# Designing a minibinder for a Bacteroidota Tim44-like domain-containing protein

The target is a Tim44-like domain-containing protein from Bacteroidota, possibly a single domain of it: MKLSWNSLKISIAGARLSHLVQKDKIWDHGTMIEQVKTVFFKLKRAKNNGNIEELNKYLTASCYEKLKKEMDELTRKEKTWVIKNLLIREVAVIAVSEGKNHTRHSAHRPDCFTALIKTIGIEFIRDEHSAKELIDYADKVQNFSERWIFVREGEWWFLDEMK

The starting binder is: SEDYDNLSDEEYDDALQELVDRLKDPSLTDEERDALILEFARKSLKFIKDAFADMGLEFNPDGDPEKNEASRMFINAVKEKAQ

Modelled complex:
């Protein structure tokens, strides 16, 4: 990895994880990365297929409802996602936050982490009924960088926000 | 003023790389390395405080590093990149 502010964040998050996992196994870095990858591909496949029902098992309720509204709006506008040949170039944990209970009157917030996901491939919205199909998808290959926030619910990590 | 708070992300990455390159000087003591890192942190205070705030930690470059987890973590992470 090239030296960057993000690479420094990765190092700091990694150091925090090495301590947190000693207290709570949910902070297992390998498991967290695999969960991010699993949810990523399930989400992208569901968007491409136009059926996100399975995602309720992987997203928080609020995140699922936001995505459902977006997908319903696309359907209303007769638009669809085209997601093809999407390959992960990097998945990294760039921030971790332990849920806080500072005092007996503190607001509770859940454990969470932020994943940086860099990919290459095809991901765009097109008209569902276009008679002029996009013939040369090679011009649509792009690099993408996304930040996903996962929150703890019970013993699992759920996707809560996509940036 | 000689601070980094107005830098772009790319300019900040360049400044960080320059610090790491300076830290590779074998004539530096560990104390001198720590001092250079903390000086950089003071120039970049908003950037670094914001990053640690996202992790629920308070970053204080002027306190005792043994008593400020964020400062210790930052110093160690930069030193690791300079190896």
């Amino acid at each position: 990895m090239k030296l960057s502010w993000n690479s420094l964040k990765i190092s700091i998050a990694g150091a925090r994880l090495s301590h947190l996992v000693q207290k709570d196994k949910i902070w297992d870095h390998g498991t967290m990365i695999e969960q991010v990858k699993t949810v990523f591909f399930k989400l992208k496949r569901a968007k491409n297929n136009g059926n996100i029902e399975e995602l309720n098992k992987y997203l928080t309720a609020s995140c699922y409802e936001k995505l459902k509204k977006e997908m319903d709006e696309l359907t209303r506008k007769e638009k669809t996602w085209v997601i093809k040949n999407l390959l992960i170039r990097e998945v990294a944990v760039i921030a971790v936050s332990e849920g806080k209970n500072h005092t007996r009157h503190s607001a509770h917030r859940p454990d969470c982490f932020t994943a940086l996901i860099k990919t290459i491939g095809i991901e765009f919205i097109r008209d569902e009924h276009s008679a002029k199909e996009l013939i040369d998808y090679a011009d649509k290959v792009q690099n993408f960088s996304e930040r996903w926030i996962f929150v703890r619910e019970g013993e699992w990590w759920f996707l809560d926000e996509m940036k | 003023s000689e601070d980094y708070d107005n830098l772009s992300d790319e300019e900040y990455d360049d400044a960080l790389q320059e610090l790491v390159d300076r830290l590779k000087d074998p004539s530096l003591t560990d104390e001198e390395r720590d001092a250079l890192i903390l000086e950089f942190a003071r120039k970049s205070l908003k950037f670094i405080k914001d990053a640690f705030a996202d992790m629920g930690l308070e970053f204080n470059p002027d306190g005792d590093p043994e008593k400020n987890e964020a400062s210790r973590m930052f110093i160690n992470a930069v030193k690791e990149k300079a190896q």

All structures and binding effects here, however plausible, are computed rather than measured.

## The third helix and its neighbors

What happens when the binder takes Ala51Val and Met55Tyr? In its third helix, Ala51 grazes target Lys9, while Met55 rests against target Ile12, Arg16 and Ala95 and hydrogen-bonds to Arg16 through its backbone. Predicted binding is weaker. No reliable pose emerges; either larger side chain may crowd the interface.

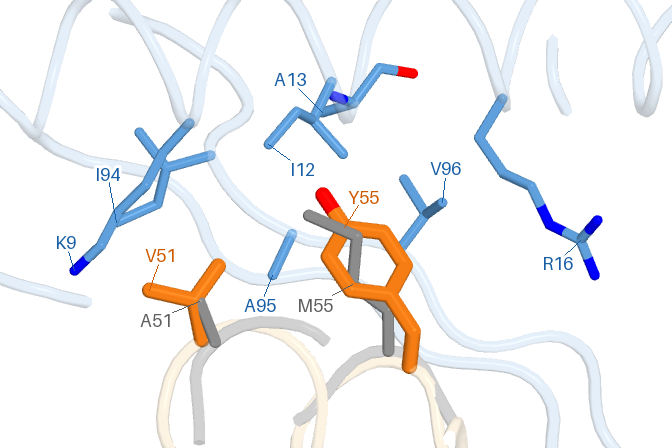
Met55Tyr and Ala51Val near target Lys9, Ile12, Arg16 and Ala95, with old side chains gray, new ones orange and target residues blue. These views use one predicted model apiece and draw its polar contacts as dashes; the discussion ignores those that don't recur across predictions.

How does Leu57Tyr fare in the following loop, where the leucine leans on target Arg16? This variant is a poorer predicted binder than the start. Its placement is uncertain, but the ring may need more room than leucine does.

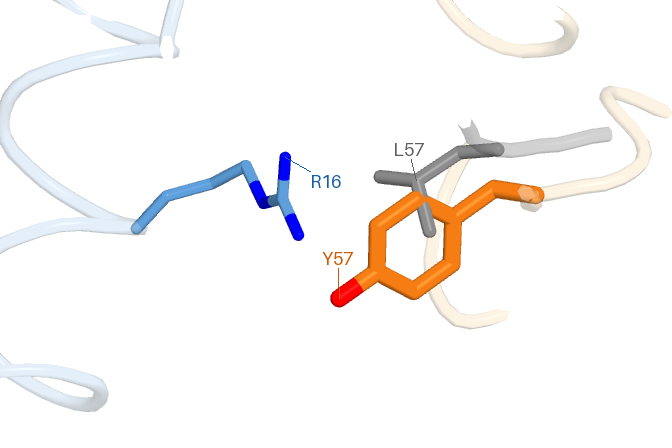
Leu57Tyr beside target Arg16, with the variant overlaid on the earlier design's pose.

What about Ala51Ile, beside target Lys9, together with Lys81Ser? The binder's fourth-helix Lys81 touches target Leu3 and Ser7 and hydrogen-bonds to Ser11. Predicted affinity decreases. Without a dependable pose, added bulk at 51 cannot be separated from lost reach at 81.

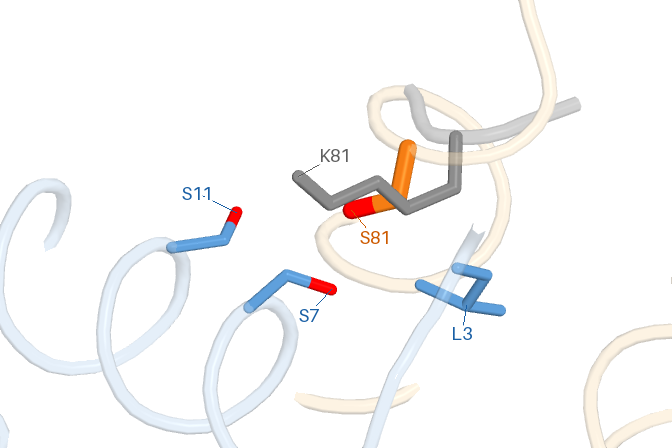
Lys81Ser near target Leu3, Ser7 and Ser11.

## Around target Trp5

How does the first helix respond to Asp13Gly and Leu16Ile? Binder Asp13 touches target Ser4 and hydrogen-bonds to the Trp5 backbone, while binder Leu16 lies against target Leu3, Ser4, Trp5 and Leu8. Predicted binding is about the same, so the start remains the incumbent, the best design so far. Gly13 only brushes the target, and Ile16 retains target Leu3 and Leu8. The aspartate's hydrogen bond seems dispensable in this pairing.

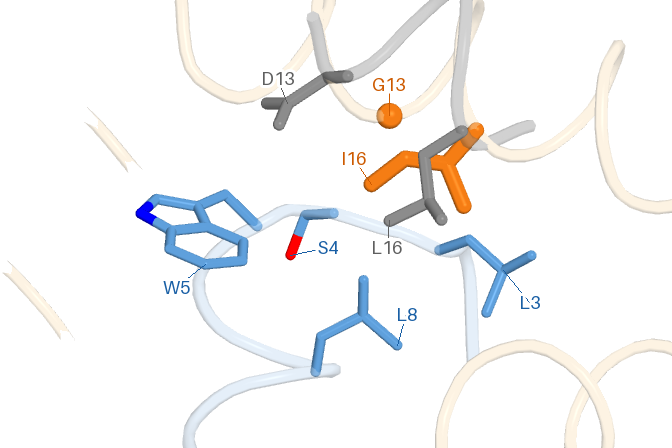
Leu16Ile and Asp13Gly near target Leu3, Ser4, Trp5 and Leu8.

What if Asp13His joins Asp54Leu and Met55Gln? Binder Asp13 holds the target's Trp5 backbone, Asp54 skims target Ser97, and Met55 meets target Ile12, Arg16 and Ala95. The result is a large predicted loss, with no trustworthy pose. A ring at 13 or a polar amide at 55 could fit badly, though no substitution is isolated.

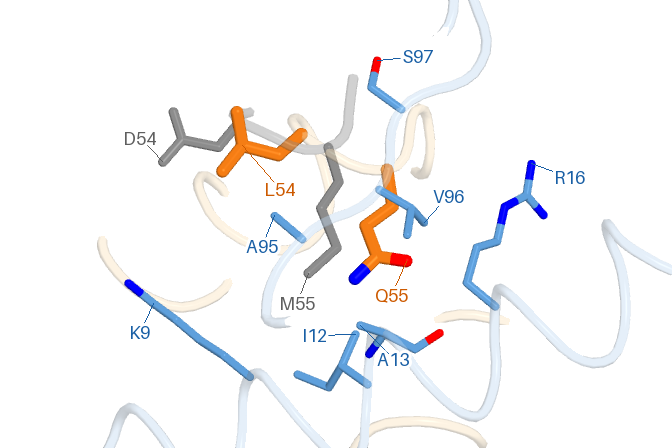
Met55Gln and Asp54Leu near target Ile12, Arg16, Ala95 and Ser97.

What does Ala51Asp do alone, where the alanine scarcely reaches target Lys9? The variant is predicted to bind more tightly and becomes the incumbent. Asp51 nestles against target Trp5 and Lys9, hydrogen-bonding to the first and forming a salt bridge with the second. A short carboxylate suits both an indole NH and a positive amine, which valine and isoleucine cannot do. This probably outweighs the packing lost by binder Phe47, Met55 and Val78.

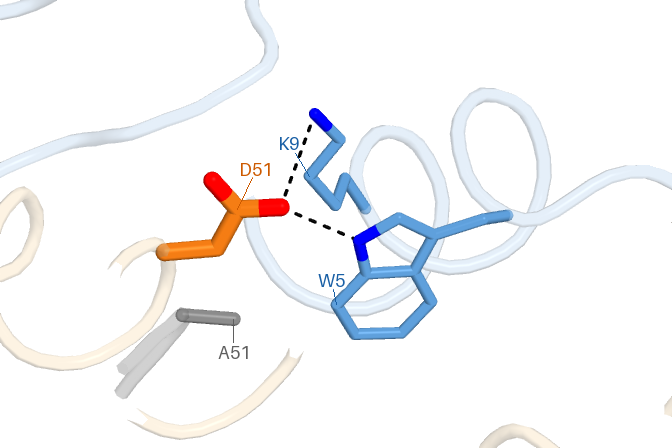
Ala51Asp beside target Trp5 and Lys9.

## The first and fourth helices

With Asp51 in place, what follows from Lys49Arg, Lys67Asn and Lys81Ala? Binder Lys49, in the third helix, and Lys67, in a loop, have no lasting target contact; Lys81 now lies against target Leu3 and Leu8. Predicted affinity hardly moves, and the incumbent stays. Positions 49 and 67 remain unengaged, Ala81 keeps only glancing contact, and the binder's Phe47 backbone gains a hydrogen bond to target Trp5. A long side chain at 81 appears unnecessary.

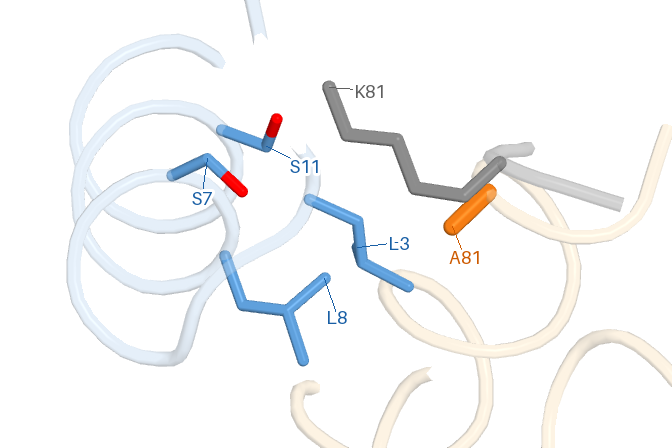
Lys81Ala near target Leu3, Ser7, Leu8 and Ser11.

How does Asp13Leu behave alone, replacing the binder's link to target Ser4 and the Trp5 backbone? Predicted binding is much weaker, and no convincing pose is found. Since glycine is tolerated alongside Ile16, the missing hydrogen bond is unlikely to be the whole explanation. A bulky nonpolar group may also crowd the target backbone or shield it from water.

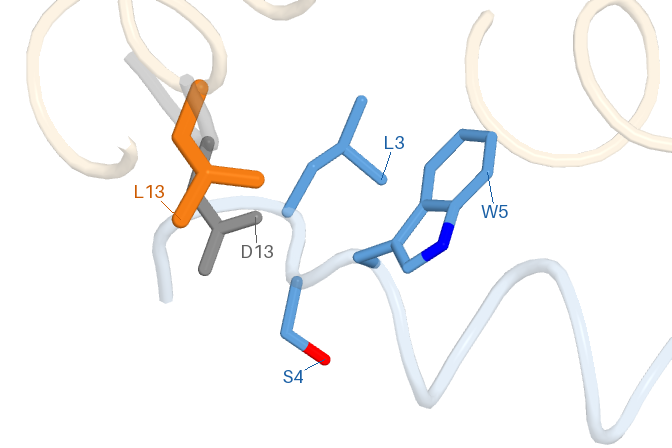
Asp13Leu near target Leu3, Ser4 and Trp5.

What comes of combining Tyr12Met, Asp13Thr and Gln17Phe in the first helix? The original residues touch target Trp5, Ser4 with the Trp5 backbone, and Leu3, respectively. Predicted affinity decreases sharply, leaving the pose unresolved. Branched threonine may sit poorly against the backbone, but either companion substitution could contribute.

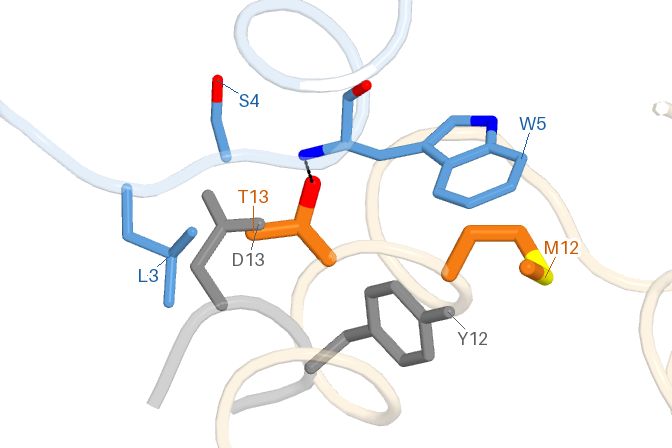
Asp13Thr and Tyr12Met near target Leu3, Ser4 and Trp5.

What about Val20Ala with Asn76Lys? First-helix Val20 contacts target Leu3, while fourth-helix Asn76 has no steady target partner. Predicted binding is essentially unchanged, so the variant is set aside. Ala20 hardly reaches target Leu3, and Lys76 stays unengaged. Other contacts may compensate: binder Asp14 forms a salt bridge with target Lys2, Leu16 meets target Trp5, and Gln17 trades packing against target Leu3 for a hydrogen bond to its backbone.

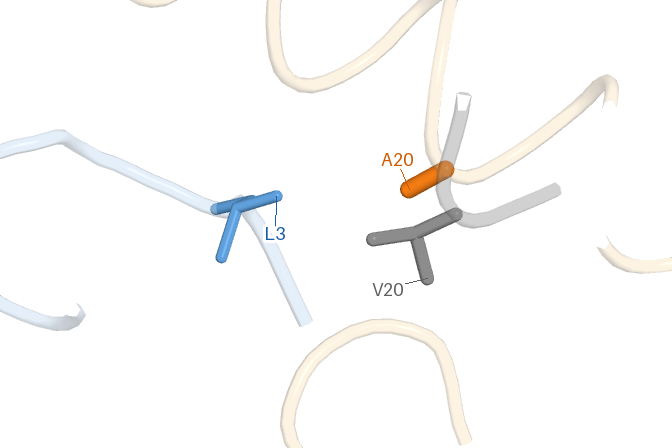
Val20Ala beside target Leu3.

Does Asp14Glu matter, at a first-helix position with no persistent target contact in the incumbent? Predicted affinity stays level, and the incumbent stands. Glutamate keeps the charge and adds length, yet finds no regular partner either.

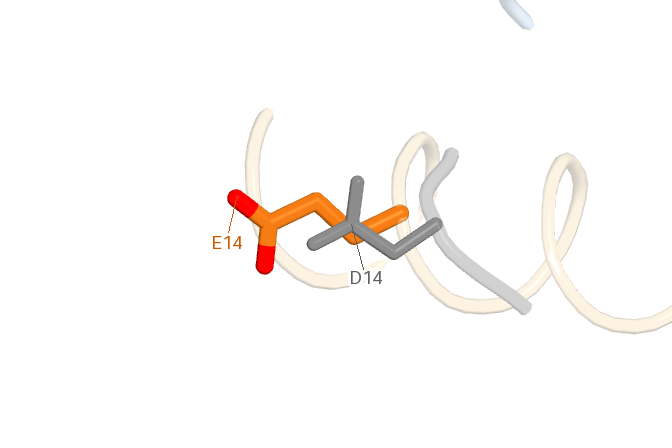
Asp14Glu, with no target residue close enough to draw.

What happens when Lys67Asn, Asn76Lys and Lys81Ala come together? Of the old binder residues, only Lys81 consistently touches the target, at Leu3 and Leu8. Predicted binding is stronger, and all three substitutions are carried forward. Asn67 and Lys76 make no steady contact and Ala81 only a faint one, but target Trp5 gains a hydrogen bond from the binder's Phe47 backbone and packing from its Phe52. Each substitution has already appeared in a neutral variant, so the effect may be indirect and depend on the combination.

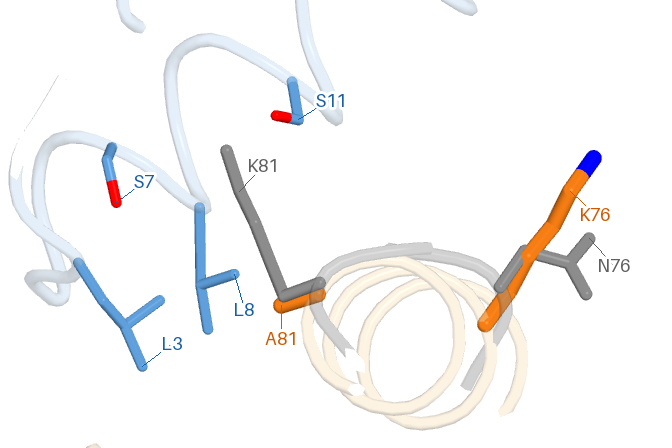
Lys81Ala and Asn76Lys, with target Leu3, Ser7, Leu8 and Ser11.

## Along the target helix and strands

How do Asp13Glu, Met55Phe and Ala77Lys fare together? Binder Asp13 meets target Ser4 and Trp5; Met55 touches target Ile12 and Ala95, with its backbone bonded to Arg16; and fourth-helix Ala77 sits against target Ile12. The variant is a far poorer predicted binder and has no credible pose. Every side chain grows, and a charge arrives beside a hydrophobic residue, so crowding and charge burial are both plausible.

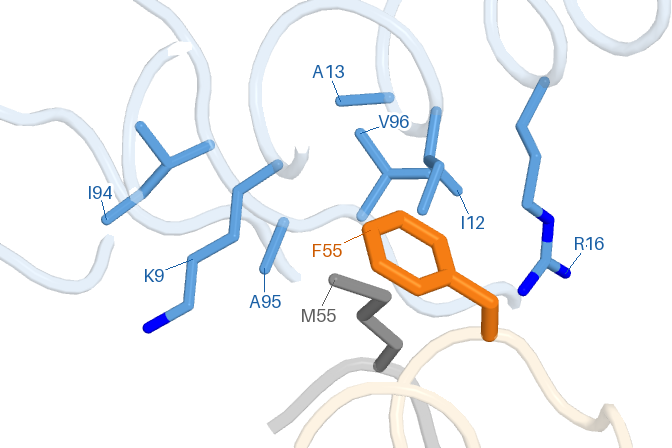
Met55Phe near target Lys9, Ile12, Arg16 and Ala95.

What if Asp14Glu returns with Leu45Pro, in the loop before the third helix? Neither old residue is in regular contact with the target. There is a predicted gain, and both substitutions enter the incumbent. The new residues remain unengaged, while binder Phe47 exchanges its hydrogen bond to target Trp5 for packing, and Met55 shifts from target Ile12 to Lys9. Asp14Glu alone was neutral earlier, which hints that proline helps by stiffening the loop, although the contacts offer no clear explanation.

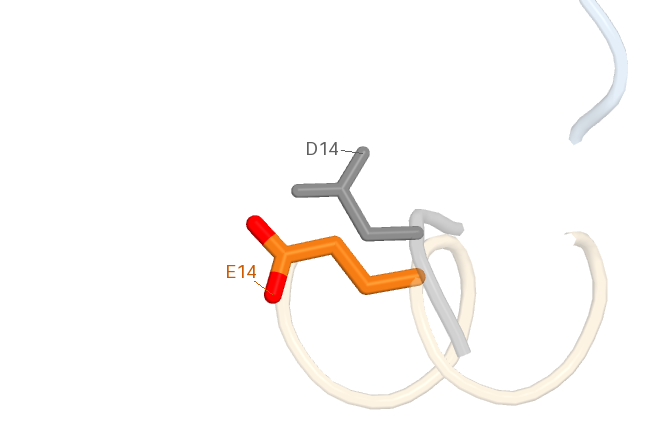
Asp14Glu, with no target residue near enough to be shown.

What does Asp51Tyr do? In the incumbent, Asp51 lies against target Trp5 and Lys9, hydrogen-bonds to Trp5, and forms salt bridges with target Lys9 and Arg147. The variant is predicted to bind more weakly. Tyr51 spreads across target Trp5, Lys9, Ile12, Ile94 and Ala95 and hydrogen-bonds to the Lys9 and Ile94 backbones. However, the salt bridges vanish, binder Phe52 leaves target Trp5, and Met55 loses its hydrogen bond to target Arg16. Broader contact apparently cannot replace well-matched charge.

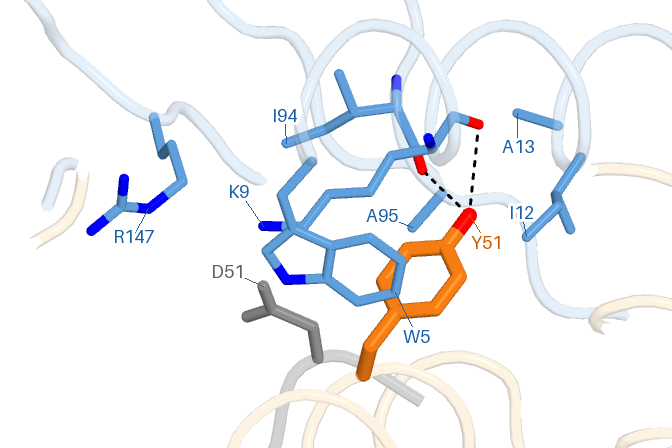
Asp51Tyr among target Trp5, Lys9, Ile12, Ile94, Ala95 and Arg147.

Where do Gln17Val, Met55Glu and Gly56Tyr lead? Binder Gln17 touches target Leu3, Met55 engages target Lys9, Ala95 and Arg16, and loop residue Gly56 brushes target Ser97 and Arg109. A large predicted loss follows, with no reliable placement. Glutamate may suit methionine's partly nonpolar site poorly, or the loop may need glycine's flexibility; this variant cannot separate the three substitutions.

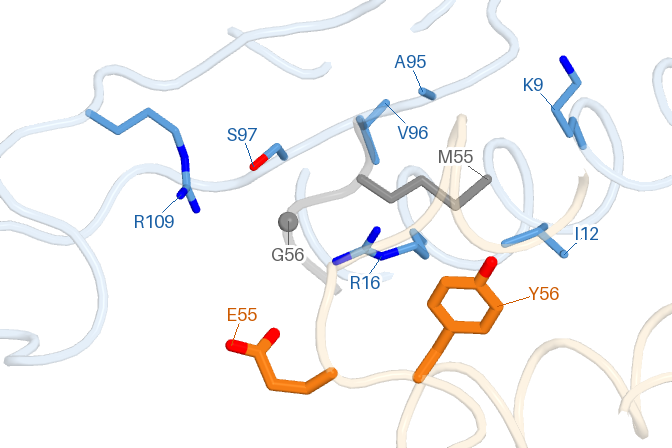
Met55Glu and Gly56Tyr overlaid on the earlier design's pose, near target Lys9, Arg16, Ala95, Ser97 and Arg109.

How does the binder's loop take Leu57Trp, where leucine rests on target Arg16? Predicted binding is far weaker. Trp57 reaches target Ile12 as well as Arg16, and binder Ala81 settles against target Leu3. But binder Phe47 and Phe52 lose their packing with target Trp5, and Asp51 loses its salt bridge to target Arg147. Taken with the tyrosine variant, this suggests that a large ring here unseats the neighboring helix.

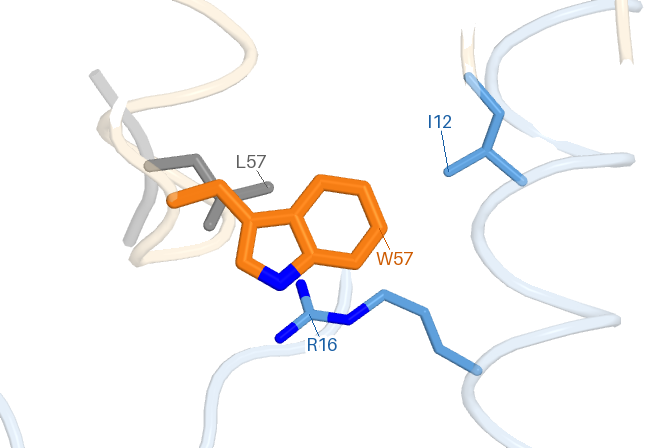
Leu57Trp beside target Ile12 and Arg16.

## The whole interface

The best design carries Asp14Glu, Leu45Pro, Ala51Asp, Lys67Asn, Asn76Lys and Lys81Ala, and is predicted to bind far more tightly than the start, with a confidently modelled interface: SEDYDNLSDEEYDEALQELVDRLKDPSLTDEERDALILEFARKSPKFIKDDFADMGLEFNPDGDPENNEASRMFIKAVKEAAQ

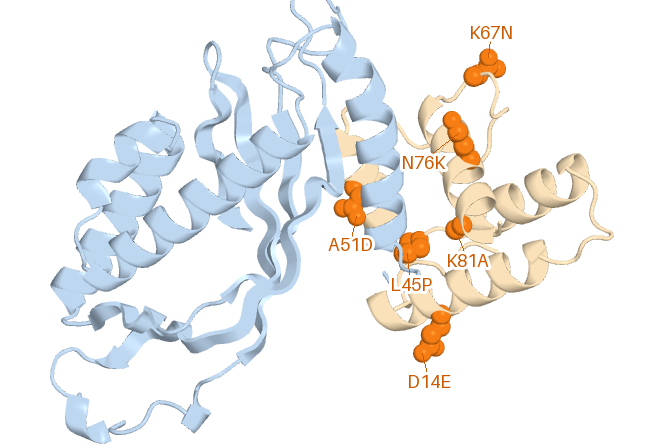
The final complex, with the target pale blue, the binder pale orange and the side chains that differ from the start as orange spheres.

The predictions favor a binder that surrounds target Trp5 with aromatic and aliphatic side chains, here Tyr12, Phe47, Ile48, Phe52 and Phe74. Binder Leu16, Gln17 and Val20 cover target Leu3, while binder Phe52, Met73 and Ala77 present a nonpolar surface to target Ile12. Several of these positions are never varied, so their importance is inferred from contacts.

The clearest predicted preference is for aspartate at binder position 51, facing target Trp5, Lys9 and Arg147. The predictions also favor keeping a compact residue such as aspartate at 13, a flexible methionine at 55 and leucine at 57, while alanine suffices at 81. They argue against leucine at 13, tyrosine at 51 and large aromatic rings at 57. Replacing Met55 also looks risky, although every such variant carries other substitutions.